# Shaping a nanobody against a peptidase A2 domain

The target is a peptidase A2 domain-containing protein from Bacillota, possibly just one domain of it: MKIRLENGLPIVSLRIEYRDKKIELDNVLIDTGSSNTIIDADLAGDVGIEIDPIKGKAKRMYGVGGESELCYEQPVSRLKIDSKILEEFRLQLGITRETYGFDAILGSDYFISQKSIIDYKTYSIK

The binder starts as this nanobody: EVQLVESGGGLVQAGGSLRLSCVASGIILGDFREAWYRQPPGNERDWVATIRSDGPRYADSVKGRFTVSRDNAKNTLYLQMNSLEPEDTATYYCWDFGHMIWGQGTLVTVSS

The two are predicted to dock like this:
Amino acid sequence: MKIRLENGLPIVSLRIEYRDKKIELDNVLIDTGSSNTIIDADLAGDVGIEIDPIKGKAKRMYGVGGESELCYEQPVSRLKIDSKILEEFRLQLGITRETYGFDAILGSDYFISQKSIIDYKTYSIK
Amino acid sequence: EVQLVESGGGLVQAGGSLRLSCVASGIILGDFREAWYRQPPGNERDWVATIRSDGPRYADSVKGRFTVSRDNAKNTLYLQMNSLEPEDTATYYCWDFGHMIWGQGTLVTVSS
């Protein structure tokens, strides 16, 4: 992934693939301060990741200022992000475009699971 | 009290039509996204249709037959179901993503 800075924030474009569908996300925030990865629910739905009322559950996410947003967290099997396949991943689905203006937020759970290197010298994630 | 209440389900012959309603109270629909889901007997809840700010989206199995709409003055979400098939038999649920709430469901039975 190539990093670009927008208002000092690390933004990437990436591809999500699920089953037989794929979608390009152009406005994804890299946030190592978040323990969880969240994708906009409508964009996740465009690639076939639908809310799972049996395995998923509603959660409230809190920001630094004490504000909170609801999201829906569920297991997703074989989620592909660019070249990386996540065999089982606890994904959050939320309203990130309306709330923050991002298509998704990549959190520490992704970077730890993939043993990623965030390289500000080359502006890339390896 | 915050709730979504579905209605309009019932028994219908294959090829027939039904219109489902979902009336919201305690919240206002249209702040974000609303959707319809359905749960066939003995199966898991499946996505049917979503009304988004840029227009509606449909599952492939219902595309061209079902239409989702919202009447903001009545705070009501609708699902128009045409050319119904026995495979459309399910309990239909309204979902409001902005408030993370489900309705109680309305049963649709399509006889062959």

All structures and binding effects here come from computation, not experiment. Residues are numbered sequentially along each chain, not by an antibody scheme.

The target site combines a largely hydrophobic patch, including A41, I51, P53, L70, Y72 and I95, with the acidic D42, D46, E50 and E98. Initially, the nanobody covers the patch mainly with W95, F97 and M100 of CDR3, while its R33 in CDR1 and R52 in CDR2 form salt bridges. Every mutation is in the nanobody, and each variant is built on and compared with the best design so far, called the reference.

## The acidic edge

What happens with S53R in CDR2 and G98Q in CDR3? The pair is predicted to be advantageous, and this variant becomes the reference. The contacts do not explain the gain: R53 only grazes target E98, Q98 finds no lasting partner, and binder R33 loses its salt bridge to target E98.

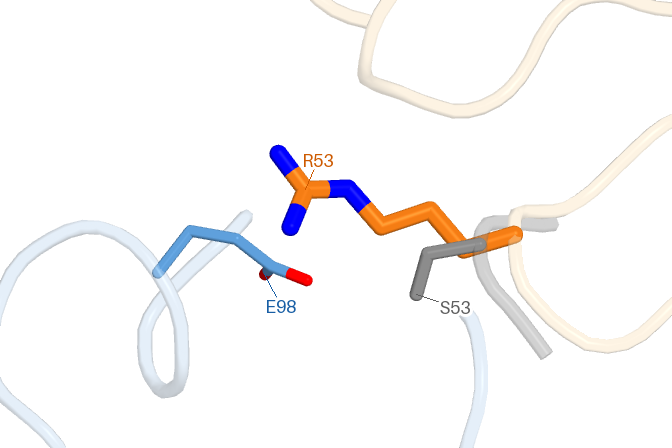
S53R beside target E98, with the old side chain gray, the new one orange and target residues blue. Throughout, dashed lines are the polar contacts of just the one model drawn; the discussion ignores those that don't recur across predictions.

How does R52Y fare in CDR2? It is predicted to be damaging, so the reference stands. Tyrosine packs against target D42 and G45 and hydrogen-bonds to target E50, which apparently does not repay the loss of arginine's salt bridges to target D42 and D46.

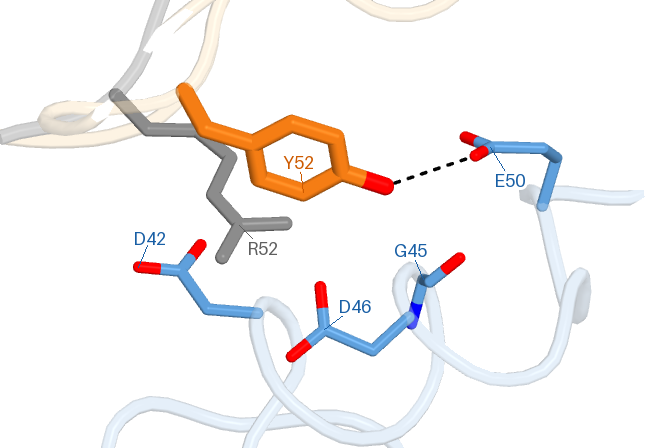
R52Y among target D42, G45, D46 and E50.

What about two leucines, R52L and F97L? The prediction is that they are severely damaging, and both are dropped. The variant cannot be placed reliably on the target. Leucine cannot form the salt bridges of R52 and lacks the ring that F97 lays against target I51, Y72 and their neighbours; either loss could matter.

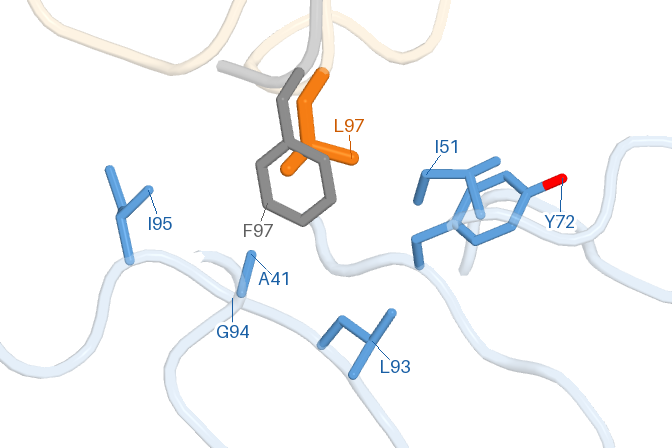
F97L, with the variant laid onto the earlier pose, near target A41, I51, Y72 and I95.

## The hydrophobic patch

What follows from R33Y in CDR1 together with W95F and M100A in CDR3? This combination is predicted to be advantageous, and all three mutations enter the reference. The nanobody shifts its pose. Y33 gives up arginine's salt bridges to target D42 and E50, but rests against target A41, D42 and I51, hydrogen-bonding to the first two. F95 keeps contact with target Y72 and exchanges target I51 for P53, while A100 surrenders most of methionine's packing. No single mutation can take the credit.

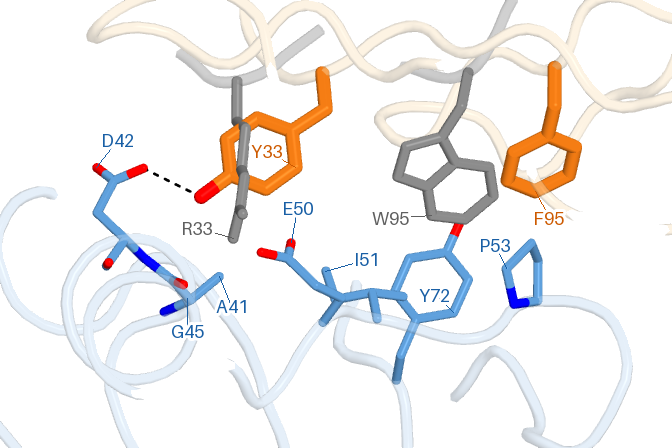
R33Y and W95F with target A41, D42, E50, I51, P53 and Y72.

What does F97D do in CDR3? It is predicted to be highly damaging, and phenylalanine stays. In the reference, F97 touches target I51, P53 and Y72, with a backbone hydrogen bond to the last. Aspartate yields no dependable pose, probably because burying a charge against this nonpolar surface is costly.

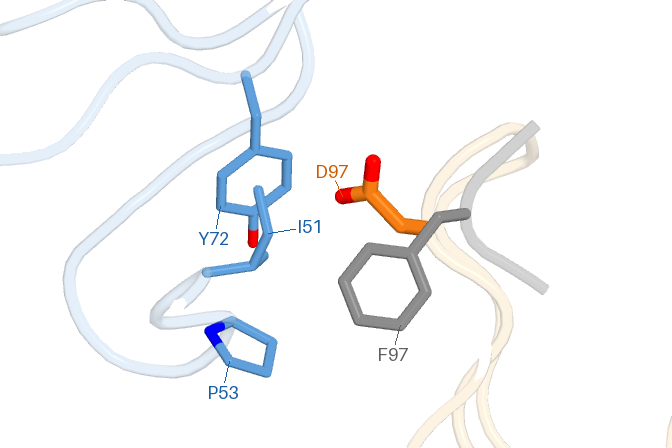
F97D beside target I51, P53 and Y72.

Suppose Y33F is paired with F95G: what then? Predicted to be strongly damaging, the pair is discarded. Without the hydroxyl, F33 still meets target A41 and I51 but makes none of tyrosine's hydrogen bonds. Glycine abandons the packing against target P53 and Y72, and the pose moves. The polar and nonpolar losses cannot be separated here.

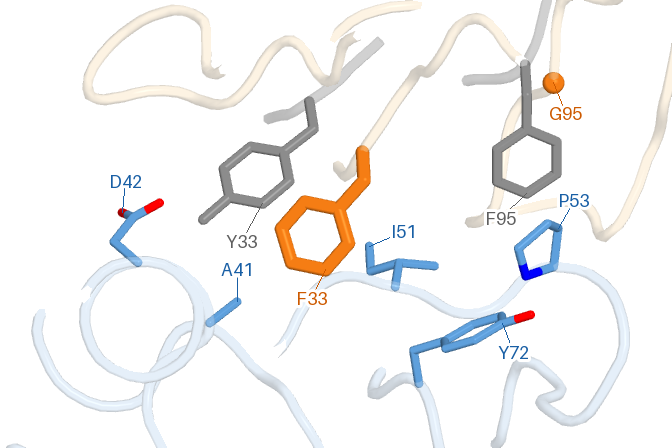
Y33F and F95G near target A41, D42, I51, P53 and Y72.

And F95V alone? Valine is predicted to be damaging, leaving the reference unchanged. It reaches target P53 but no longer target Y72, suggesting that a short, branched side chain fills this space less well than phenylalanine.

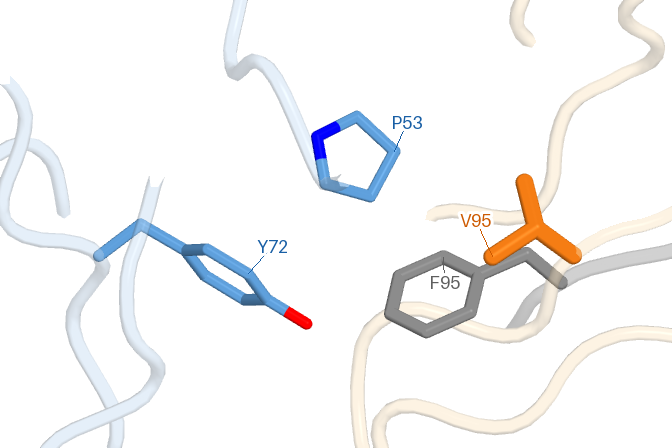
F95V next to target P53 and Y72.

## CDR2 and the surface around target D42

How does R52H compare with the reference? Histidine is predicted to be advantageous and is carried forward. Arginine's salt bridges, now to target D46 and E50, give way to hydrogen bonds and packing with both target D42 and E50. The compact ring may fit neatly between these acids; the earlier tyrosine, in a different background, hydrogen-bonds only to the latter.

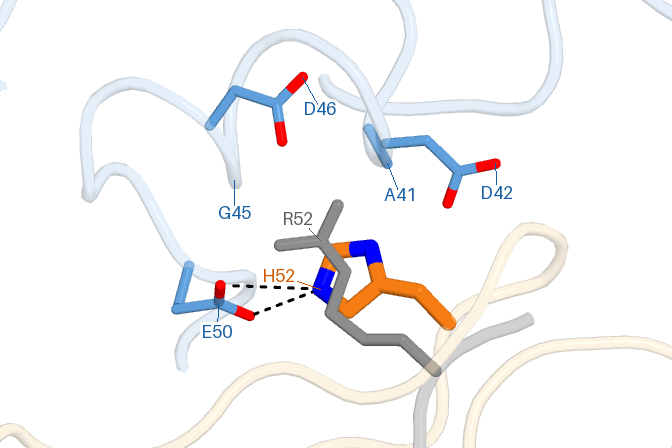
R52H among target D42, G45, D46 and E50.

What comes of combining H52Y and D54N in CDR2 with F95M? The set is predicted to be very damaging and is not kept. Y52 touches more of the target but loses histidine's hydrogen bond to target D42. N54 removes a negative charge from beside that acid, yet also forfeits a salt bridge to target R97. M95 still meets target P53. A broader footprint at one position evidently does not ensure a better design.

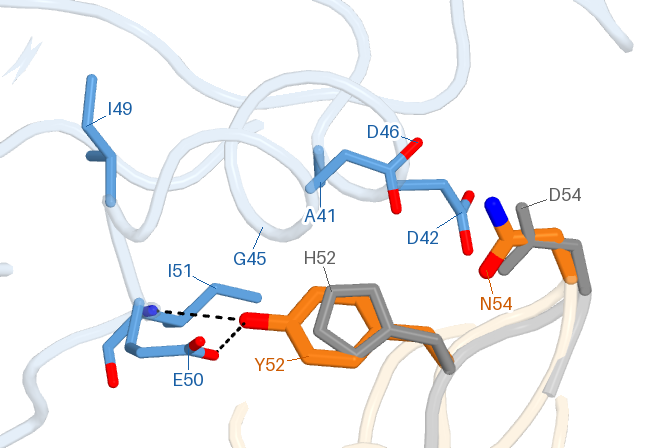
H52Y and D54N near target A41, D42, E50 and I51.

How about R57E in CDR2 with Q98T in CDR3? These are predicted to be severely damaging, so the reference holds. No reliable pose emerges. R57 pairs with target D46 and lies against target E50, so glutamate would plausibly be repelled, although losing the contact of Q98 with target L70 could contribute.

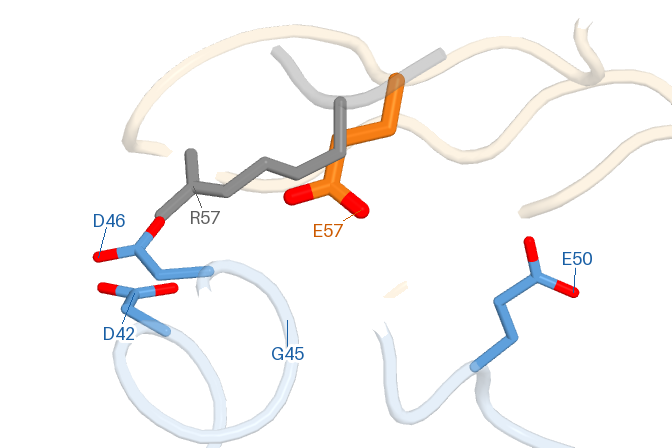
R57E with target D42, G45, D46 and E50.

## CDR1 and CDR3 around target Y72

What is the effect of F32Y in CDR1 plus F95L? Together they are predicted to be highly damaging, and neither is retained. In the reference, F32 lies against target L70, Y72 and I95, and F95 against target P53. The variant has no trustworthy placement. An added hydroxyl may suit the patch poorly, but the leucine could also be responsible.

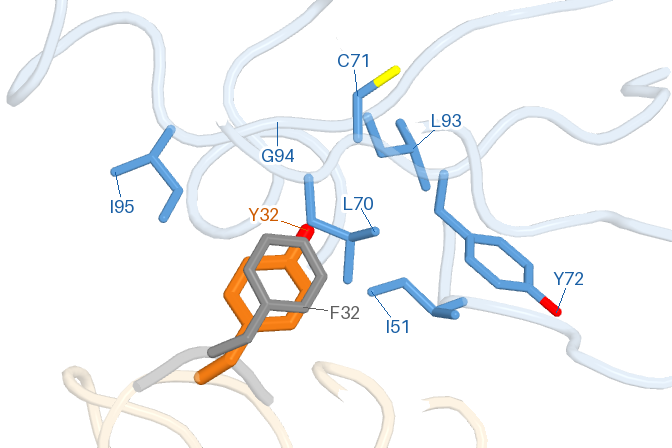
F32Y near target I51, L70, Y72 and I95.

What does F97L do by itself? It is predicted to be damaging, and F97 remains. The pose shifts, with leucine touching target Y72 and G94 but losing target I51 and P53, as well as the backbone hydrogen bond. Taken with the aspartate variant, this suggests that the position benefits from phenylalanine's shape as well as its hydrophobicity.

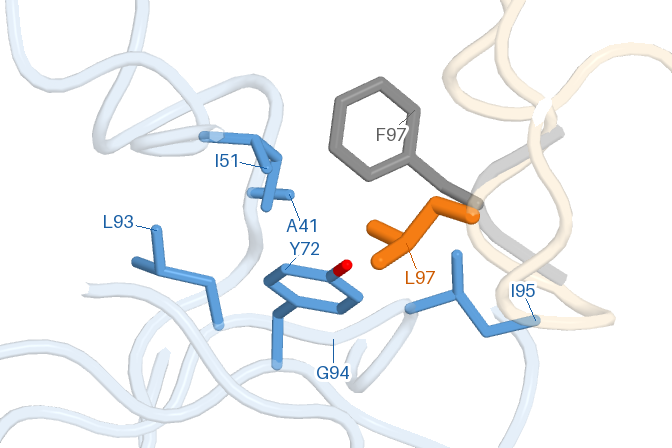
F97L, with the old binder laid onto the new pose, near target I51, Y72 and G94.

Where do D31N in CDR1, D54E and F95W lead? This variant is predicted to be strongly damaging and is set aside. The mutated residues offer little explanation: N31 loses only a faint touch on target I95, E54 keeps the salt bridge to target R97, and W95 adds packing against target I51 and Y72. The cost may lie elsewhere, as binder F32 leaves target L70 and Y72, and binder Y33 switches its hydrogen bond from target D42 to E50.

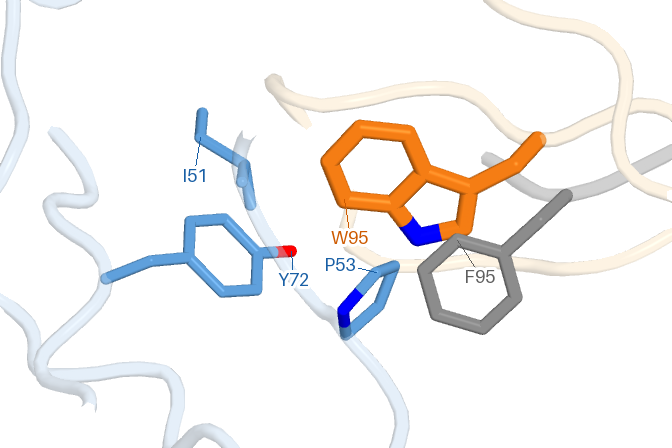
F95W beside target I51, P53 and Y72.

## Target I95 and the margins of the site

What if Y33H accompanies R53Y? The prediction is a very damaging change, and the reference stays. H33 preserves a hydrogen bond to target D42 and contact with target A41, but no longer reaches target I51 or I95. Y53 lies against target E98 without arginine's salt bridge. Either loss may contribute.

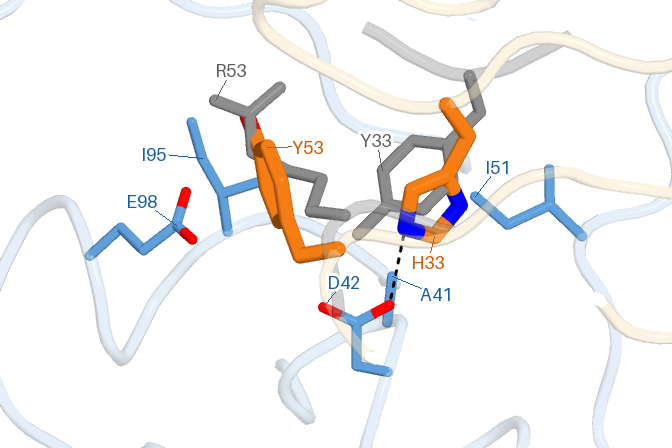
Y33H and R53Y with target A41, D42, I51, I95 and E98.

How do D31N, F32L and A100V fare together? They are predicted to be damaging and are left behind. L32 holds on to target I95 but loses the ring's contacts with target L70 and Y72, while N31 has no stable partner. The new packing of V100 against target A58 apparently does not compensate.

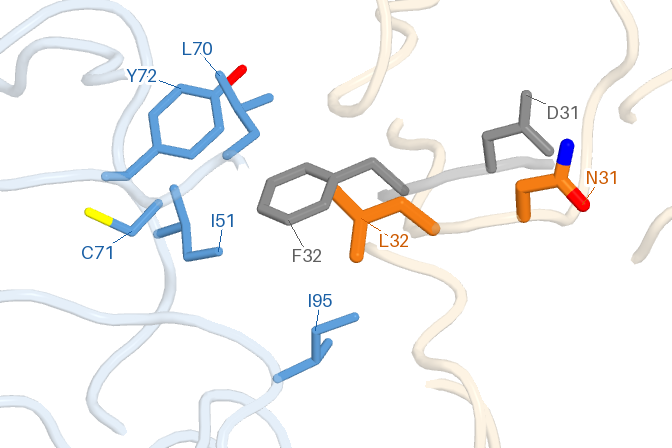
F32L and D31N near target L70, Y72 and I95.

What results from F32Y, F97W and Q98E? The combination is predicted to be severely damaging and is not adopted. W97 spreads across target I51, L70, C71, Y72 and I95, whereas Y32 makes no lasting contact, so the larger ring may be taking its space. E98 only brushes target R60 and L70. In CDR2, binder D54 also loses its salt bridge to target R97.

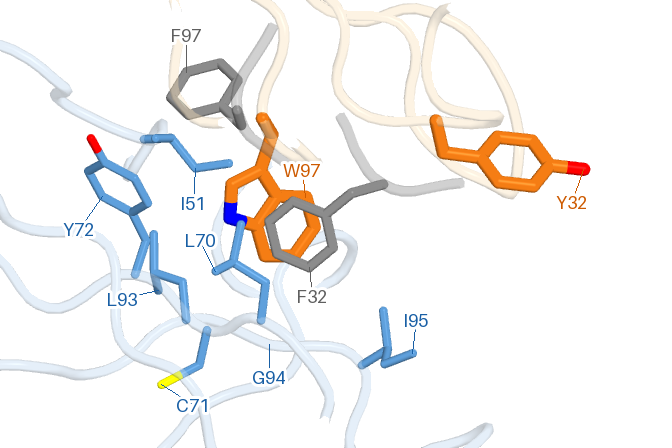
F97W and F32Y among target I51, L70, C71, Y72 and I95.

What happens with F32I, R53H and A100D? These mutations are predicted to be highly damaging, and the reference is retained. In a shifted pose, I32 touches only target I95, H53 replaces the salt bridge to target E98 with a hydrogen bond, and D100 gains a hydrogen bond to target Y72. Binder Y33 and H52 lose their hydrogen bonds to target D42 and E50, respectively, so the harm may extend beyond the mutated positions.

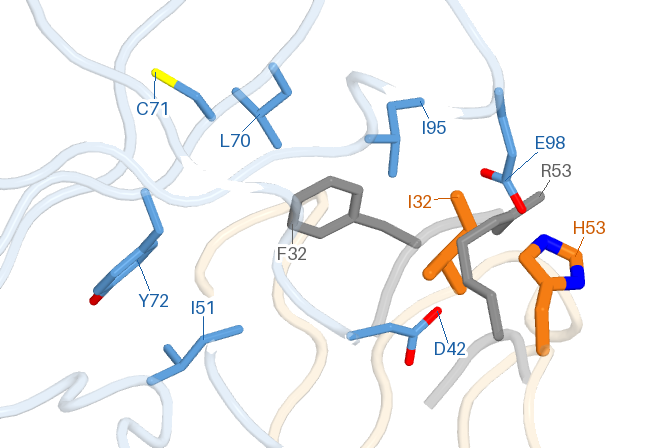
F32I and R53H near target D42, L70, Y72, I95 and E98.

## The whole interface

The best design overall carries R33Y, R52H, S53R, W95F, G98Q and M100A: EVQLVESGGGLVQAGGSLRLSCVASGIILGDFYEAWYRQPPGNERDWVATIHRDGPRYADSVKGRFTVSRDNAKNTLYLQMNSLEPEDTATYYCFDFQHAIWGQGTLVTVSS

It is predicted to be far better than the starting nanobody, and its interface is modelled with confidence.

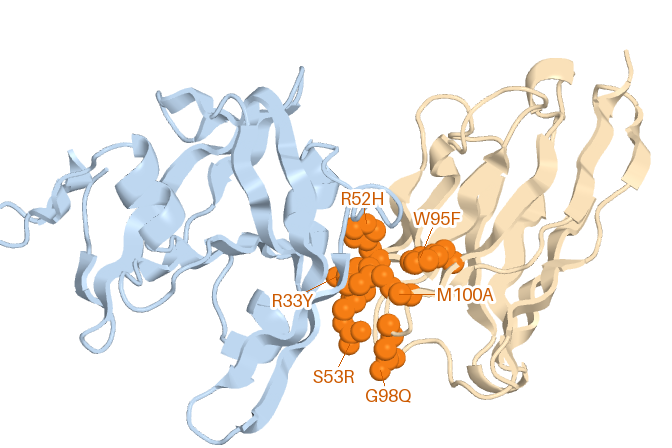
The final complex, with the target pale blue, the binder pale orange and side chains that differ from the start as orange spheres.

Over the hydrophobic patch, the predictions favor phenylalanine at binder positions 32, 95 and 97, supported by framework Y37 and W102 against target P53. Single mutations back this choice at 95 and 97, while the evidence at 32 comes only from combinations. Tyrosine appears to suit binder position 33, joining hydrophobic packing to a hydrogen bond with target D42, though it too is never tested alone.

Along the acidic edge, the predictions favor a compact hydrogen-bonding histidine at binder position 52, between target D42 and E50. Less directly, they support binder R53, D54 and R57, which pair with target E98, R97 and D46, respectively. They argue against a negative charge at binder position 97 and probably 57, smaller aliphatic replacements for the phenylalanines, and tyrosine at 52. Extra bulk deserves caution too, since variants that introduce tryptophan at 95 or 97 gain local packing while their neighbours lose contacts.